The target was the DUSAM domain-containing protein from Haloferax.

Target sequence: MTDAVDLPVRVRDALTAAFGDAREAIRSGDTETARECTEKASRILQHKVPPSPLKEQLKHGLAAVERTVADEPLVASEYLRLMKQLLDE

Starting nanobody, numbered sequentially along its chain: EVQLVESGGGLVQPGGSLRLSCAASGGTLISGFVGWFRQAPGKEREFVAAIFVRSGVTAYADSVKGRFTISADNSKNTAYLQMNSLKPEDTAVYYCAKDNGEKPPDWGQGTLVTVSS

The two are predicted to dock like this:
């Protein structure tokens, strides 16, 4: 697929950082910080990303992270990795 | 309410292949992403592979990369996991899951894969 979403570098970097911070919080067992990081990502997504397939995919990914982070944190961490990979493509 | 049915598991020799299916009903797979996970007895469920159905973007656990391929067929509302070059350490119950909004992920019942000589 060649339909890459054109995000400003600052927005892409902010989302990538939020996803990474969430994964680090999960490694530390800090579910509250992980949720704060994903909420930050959600606000960036809502306000800085135009309607697009990428936006919809990331909304679904963040919802999946929220539902799994407390009870299945390794699953949530892999969802975050997938979302970071989406941003790189 | 989305219901998922896994199938295609069985007993296979090391080096063999299996194709798992994850058929969805009561909802569509295309609205989000589909993941395959596995759980060996007494262990935590671990990630295997996932696909964002609309874009086709995939991710794989390092332990299966190059051996497993995830795909989806929207017309059949089904996701697949093609497993090649199977190893004994791939032995587990395999689950698929779909995430579709704010509800908990929908886990299937699982399908057992046993890789043994």
């Amino acid at each position: 697929m060649t339909d890459a979403v054109d995000l400003p570098v600052r927005v892409r970097d902010a989302l990538t950082a939020a996803f990474g911070d969430a994964r680090e919080a999960i490694r530390s067992g800090d579910t509250e910080t992980a949720r704060e990081c994903t909420e930050k990502a959600s606000r960036i997504l809502q306000h800085k990303v135009p309607p697009s397939p990428l936006k919809e995919q990331l909304k679904h990914g963040l919802a999946a992270v929220e539902r799994t982070v407390a009870d299945e944190p390794l699953v949530a961490s892999e969802y975050l990795r997938l979302m970071k990979q989406l941003l790189d493509e | 309410e989305v219901q998922l049915v896994e199938s295609g598991g069985g007993l296979v020799q090391p080096g063999g292949s299996l194709r798992l299916s994850c058929a969805a009903s009561g909802g569509t797979l295309i609205s989000g992403f589909v993941g395959w996970f596995r759980q060996a007895p007494g262990k935590e469920r671990e990630f295997v592979a996932a696909i964002f159905v609309r874009s086709g973007v995939t991710a794989y656990a390092d332990s299966v990369k190059g051996r497993f391929t995830i795909s989806a067929d929207n017309s059949k509302n089904t996701a697949y996991l093609q497993m090649n070059s199977l190893k004994p350490e791939d032995t587990a119950v395999y689950y698929c899951a779909k995430d579709n909004g704010e509800k908990p992920p929908d886990w299937g019942q699982g399908t057992l894969v046993t890789v043994s000589s």

All structures and changes in binding were predicted, and none was measured.

The first mutant combined p.Ala59Gly and p.Asp99Ser, and was flagged for a predicted loss of affinity. In the starting binder, Ala59 had rested on target Leu82, while Asp99 had touched target Ala64 and formed a salt bridge with Arg67. The mutant could not be placed reliably on the target. Losing either the methyl group or the charge may have hurt, and the starting design was kept.

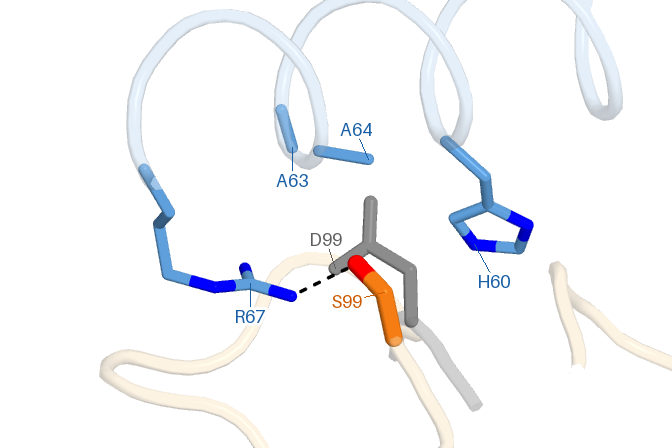
The p.Asp99Ser swap, with the old side chain in gray, the new in orange, and target His60, Ala63, Ala64 and Arg67 in blue. Throughout, dashed lines are the polar contacts of just the one model drawn; the discussion ignores those that don't recur across predictions.

Where p.Gly101Pro was made in CDR3, predicted affinity climbed. Proline kept the backbone hydrogen bond that glycine had made to target Arg67 and added packing against His60. Its ring may also have stiffened the loop. Among other shifts, binder Trp107 reached target Val75, while binder Lys103 lost its backbone bond to target Arg67. This became the best design so far.

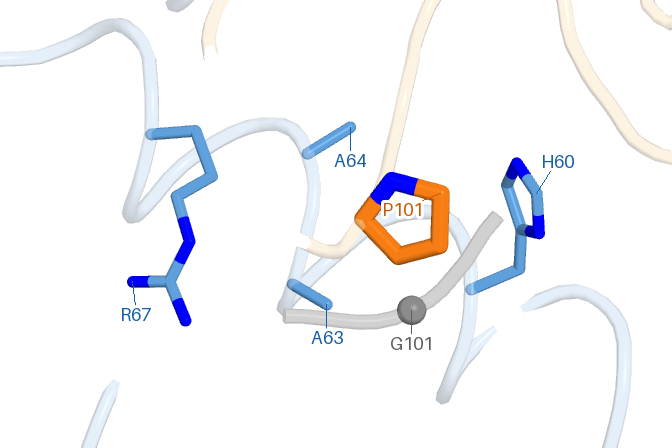
The p.Gly101Pro swap beside target His60, Ala63, Ala64 and Arg67.

The computed affinity conferred by p.Gly32Phe with p.Pro105Thr trailed far behind that of the best design so far. Gly32 in CDR1 had grazed target His60, and Pro105 in CDR3 had lain against target Thr68 and Glu72. No dependable complex emerged to show whether added bulk or a looser loop was responsible, and both swaps were dropped.

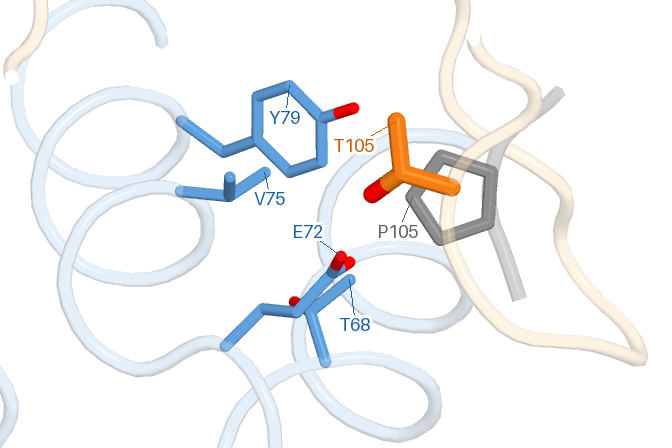
The p.Pro105Thr swap laid onto the earlier pose, near target Thr68, Glu72, Val75 and Tyr79.

The mutant carrying p.Ser31Glu and p.Asp99Glu was expected to bind far more avidly than the best design so far. Binder position 31 bonded to target His60 through its backbone both before and after. At binder position 99, glutamate gave up aspartate's contacts with target His60, kept the packing on Ala64 and Tyr79, and gained a salt bridge to Arg67 and a hydrogen bond to Tyr79. The longer acid plausibly reached these partners better, although neither swap was tested alone. Both were carried forward.

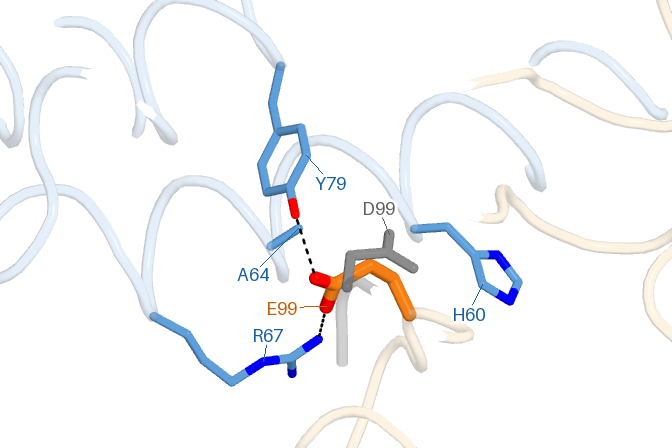
The p.Asp99Glu swap among target His60, Ala64, Arg67 and Tyr79.

With p.Phe33Asp and p.Asn100Ser, the modelled interaction lost much of its strength. The ring of Phe33 in CDR1 had covered target His60, Gly61, Ala64, Tyr79 and Leu82, and the backbone of binder Asn100 had bonded to target Arg67. The mutant's placement was uncertain, but a small, charged aspartate probably suited that largely nonpolar patch poorly. Neither swap was kept.

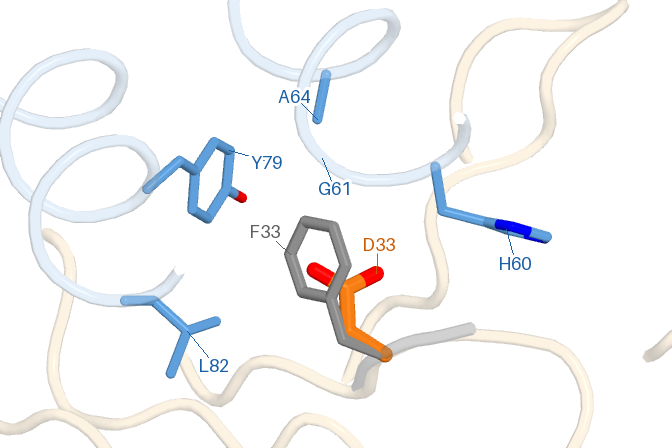
The p.Phe33Asp swap overlaid on the earlier pose, with target His60, Gly61, Ala64, Tyr79 and Leu82.

The pairing of p.Val57Thr and p.Ala59Val in CDR2 was flagged for a predicted affinity gain. Threonine, similar in shape to valine, preserved the packing on target Gln85, Leu86 and Glu89 while adding a hydrogen bond to Glu89. Binder Val59 touched target Arg81 as well as Leu82, which alanine had already reached. Either addition could have outweighed the lost contact between binder Phe37 and target Tyr79. This mutant became the best design so far.

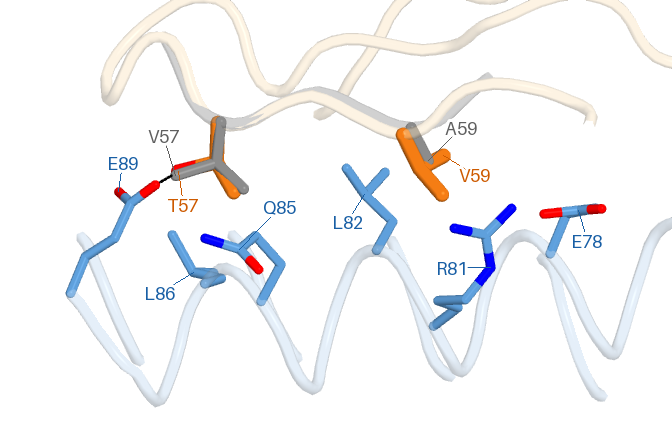
The p.Val57Thr and p.Ala59Val swaps facing target Arg81, Leu82, Gln85, Leu86 and Glu89.

Where p.Phe33Thr and p.Val59Ala were made, predicted affinity fell steeply. The first swap removed the ring that had spanned the target from His60 across to Leu82, and the second undid the valine that had reached target Arg81. No trustworthy arrangement was found. Both side chains had shrunk beside target Leu82, so lost packing was a likely cause, and the mutant was set aside.

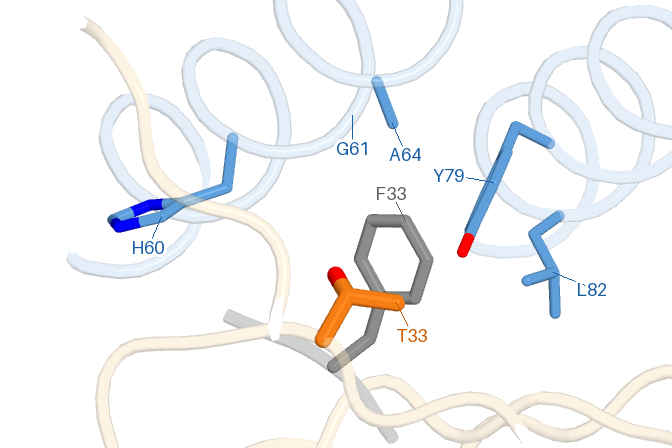
The p.Phe33Thr swap with target His60, Gly61, Ala64, Tyr79 and Leu82.

The affinity predicted for p.Phe52His with p.Asn100Lys lay far below that of the best design so far. Phe52 in CDR2 had nestled against target Gln57, Leu82, Met83 and Leu86, and binder Asn100 had made its backbone bond to target Arg67. The new contacts could not be established. Histidine may have been too polar for that greasy surface, or lysine may have been repelled by the arginine. Both were discarded.

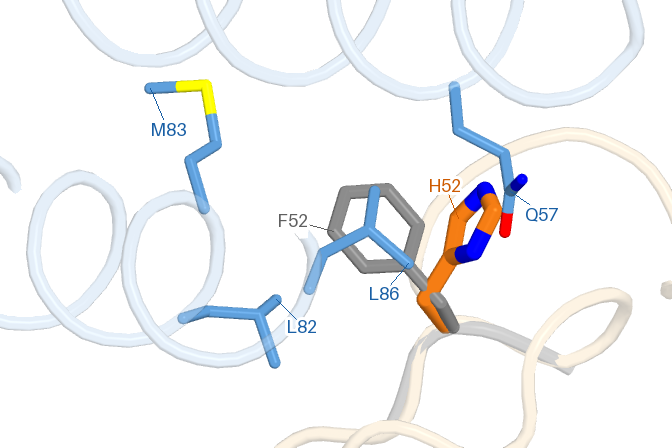
The p.Phe52His swap laid onto the earlier pose, against target Gln57, Leu82, Met83 and Leu86.

The single p.Gly32Phe mutant was expected to bind far less avidly than the best design so far, and was not kept. Glycine had only brushed target His60, yet with phenylalanine the binder had no reliable position. The site perhaps lacked room for a ring or needed glycine's backbone freedom. This swap alone could therefore have accounted for the earlier loss alongside p.Pro105Thr.

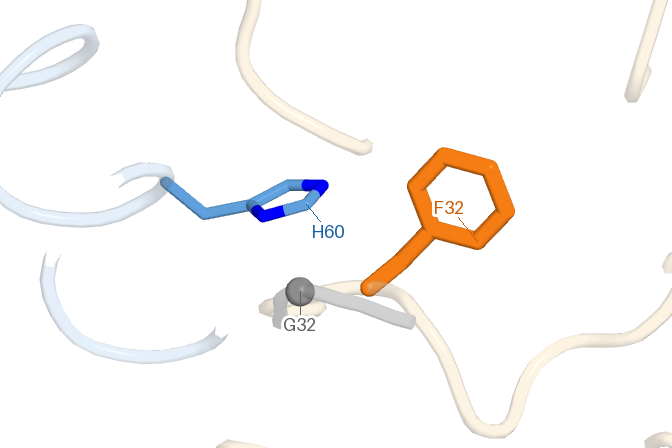
The p.Gly32Phe swap superimposed on the earlier pose, near target His60.

The modelled interaction of the p.Pro105Ile mutant weakened greatly against the best design so far. Proline had leaned on target Arg67, whereas isoleucine met Glu72 and Val75, and the binder shifted. Binder Trp107 gained a hydrogen bond to target Glu72, but binder Phe33 left target Ala64, and binder Phe52 traded target Leu82 and Met83 for His60. Proline was retained, having apparently helped to keep those distant rings seated.

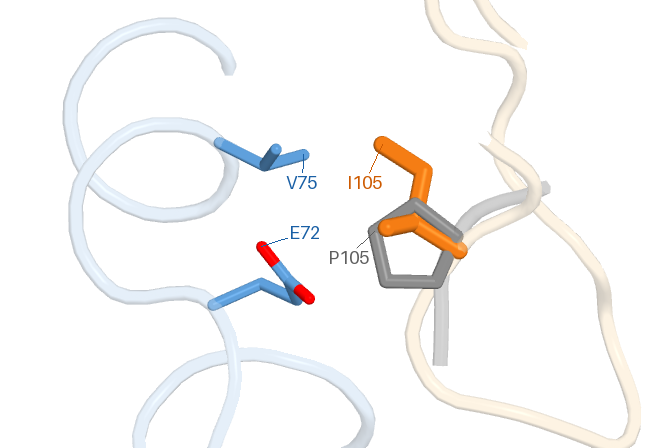
The p.Pro105Ile swap near target Glu72 and Val75, with the old binder laid onto the new pose.

Together, p.Val53Thr and p.Pro104Gly were flagged for a large predicted loss of affinity. Binder Val53 had made no lasting contact, and binder Pro104 had only skimmed target Arg67. The mutant gave no credible complex, and the old contacts did not explain why. Exchanging rigid proline for flexible glycine might have loosened CDR3. Neither swap went forward.

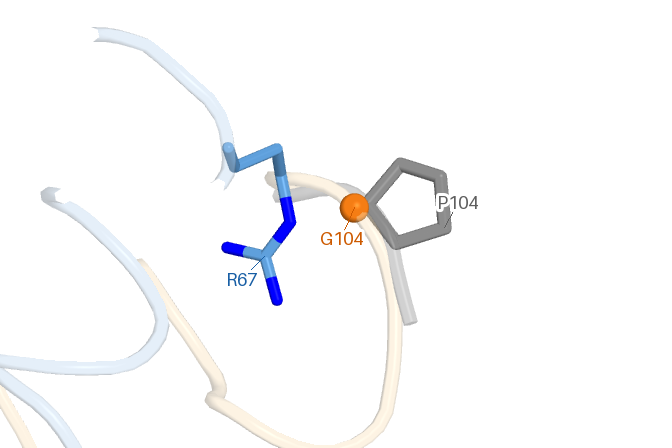
The p.Pro104Gly swap overlaid on the earlier pose, beside target Arg67.

Where p.Pro101Glu was made, computed affinity dropped sharply. Proline had sat against target His60, while the glutamate mutant could not be positioned with confidence. Since proline had also outperformed glycine here, its ring packing or backbone restraint seemed more useful than another acid near target Arg67. Proline stayed.

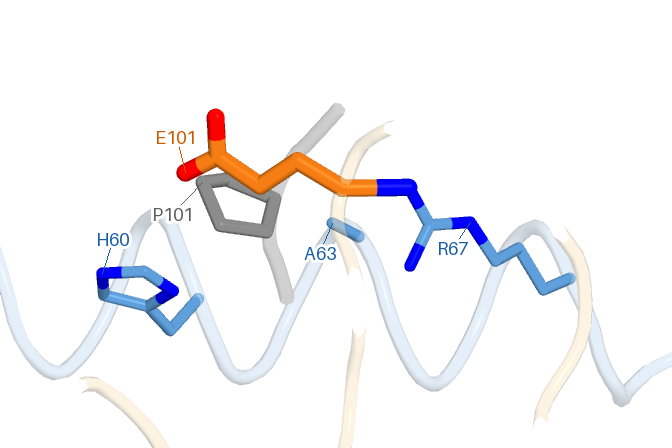
The p.Pro101Glu swap with target His60, Ala63 and Arg67.

The predicted affinity conferred by p.Glu31Asp with p.Pro104Gly fell far short of that of the best design so far. Binder Asp31 made a backbone bond to target His60, which Glu31 had by then only grazed, and binder position 104 stayed marginal to target Arg67. Elsewhere, binder Glu99 turned to target His60, losing its salt bridge to Arg67 and hydrogen bond to Tyr79. That indirect change may have been the cost, and both swaps were dropped.

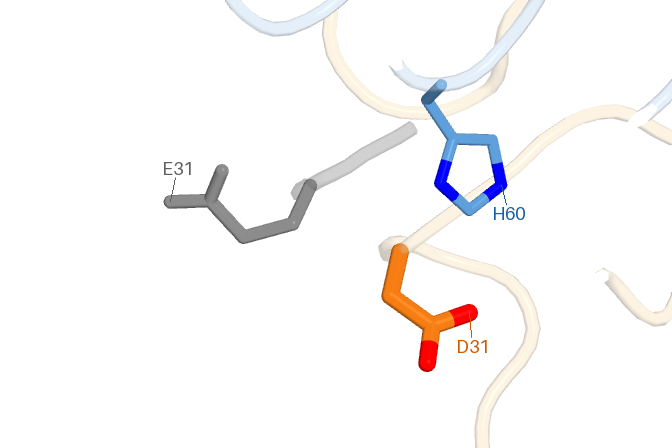
The p.Glu31Asp swap beside target His60.

The mutant with p.Gly32Phe and p.Arg54Glu was expected to bind much less avidly than the best design so far. Binder Gly32 had lain at the edge of target His60, and binder Arg54 against target Pro53. No convincing complex was obtained, and the mutant was discarded. Because p.Gly32Phe had been so damaging alone, little could be learned about the charge reversal.

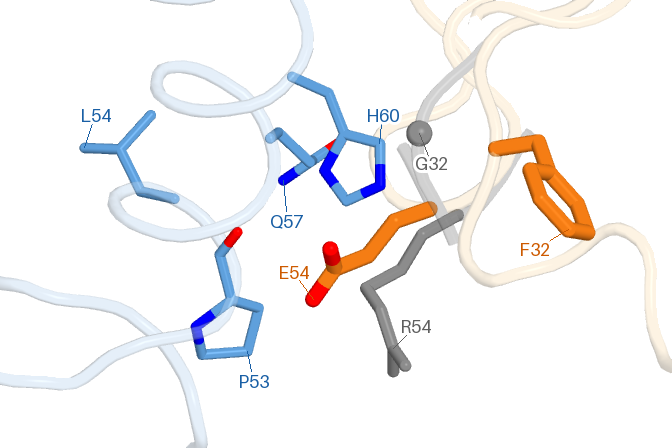
The p.Arg54Glu and p.Gly32Phe swaps laid onto the earlier pose, with target Pro53, Leu54, Gln57 and His60.

With p.Thr57Gln and p.Pro104Gln, the modelled interaction lost a great deal of strength. Binder Gln57 still touched target Leu86 but lacked threonine's packing on Gln85 and Glu89 and its hydrogen bond to Glu89. Binder Gln104, like proline, scarcely met target Arg67, and binder Phe33 lost target Leu82. A poorer fit at position 57 or a slacker CDR3 could have been responsible, and neither swap was adopted.

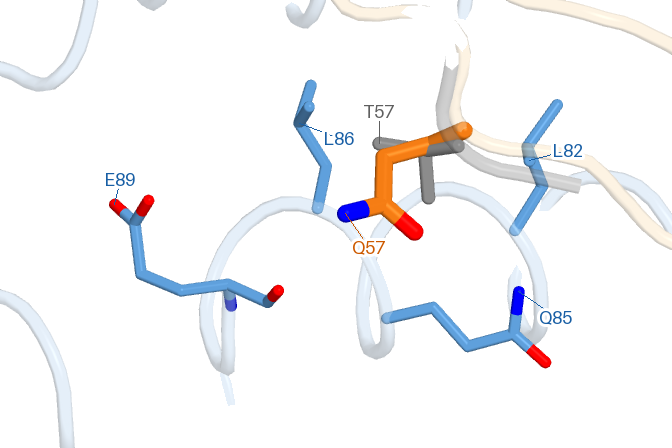
The p.Thr57Gln swap facing target Leu82, Gln85, Leu86 and Glu89.

The combination of p.Phe52Ser and p.Ser55Gly was flagged for a steep predicted decline in affinity. It removed both the ring that had covered target Gln57, Leu82, Met83 and Leu86 and the hydroxyl that had bonded to Gln57. The mutant's orientation remained unresolved, plausibly because CDR2 had lost so much contact surface. The best design so far was unchanged.

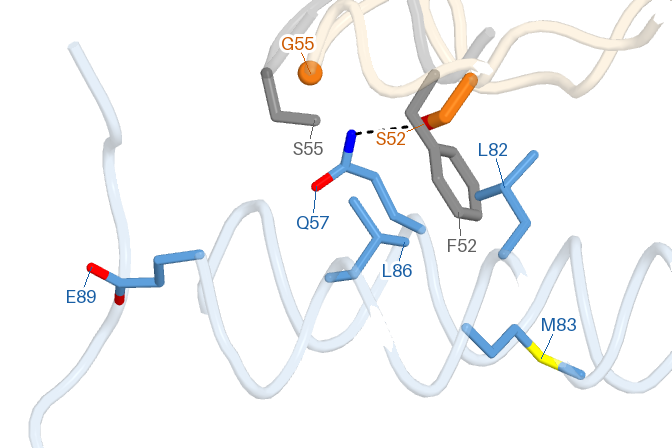
The p.Phe52Ser and p.Ser55Gly swaps near target Gln57, Leu82, Met83, Leu86 and Glu89.

The best design overall carried p.Ser31Glu, p.Val57Thr, p.Ala59Val, p.Asp99Glu and p.Gly101Pro. Its interface was modelled with confidence, and it was predicted to bind far better than the starting nanobody.

Final sequence: EVQLVESGGGLVQPGGSLRLSCAASGGTLIEGFVGWFRQAPGKEREFVAAIFVRSGTTVYADSVKGRFTISADNSKNTAYLQMNSLKPEDTAVYYCAKENPEKPPDWGQGTLVTVSS

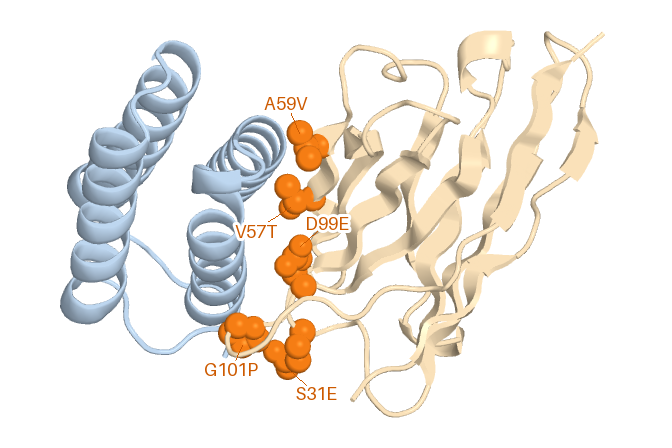
The whole final complex, with the target in pale blue, the binder in pale orange and the side chains that differ from the start as orange spheres.

The predictions favored a binder that covered the nonpolar face of the target's helices with aromatic rings: Phe33 over target Gly61, Ala64, Tyr79 and Leu82, and Phe52 over target Leu82, Met83 and Leu86. Beside these they favored compact, branched side chains, with binder Thr57 offering a hydroxyl to target Glu89 and binder Val59 resting on target Arg81 and Leu82. In CDR3 they favored an acid at position 99 long enough to engage target Arg67 and Tyr79, with Pro101 against target His60 and Pro105 against target Arg67. The backbones of binder Asn100 and Lys103 also held that arginine, while framework Phe37, Phe47 and Arg45 met target Val75, Tyr79 and Glu72, respectively.

Single swaps argued against phenylalanine at binder position 32, glutamate at 101 and isoleucine at 105. Paired swaps argued, less conclusively, against smaller or more polar residues at 33 and 52, and against replacing Pro104. On the whole, the predictions favored modest extensions around an intact aromatic core, with the binder's Gly32 and CDR3 prolines preserved even where they hardly touched the target.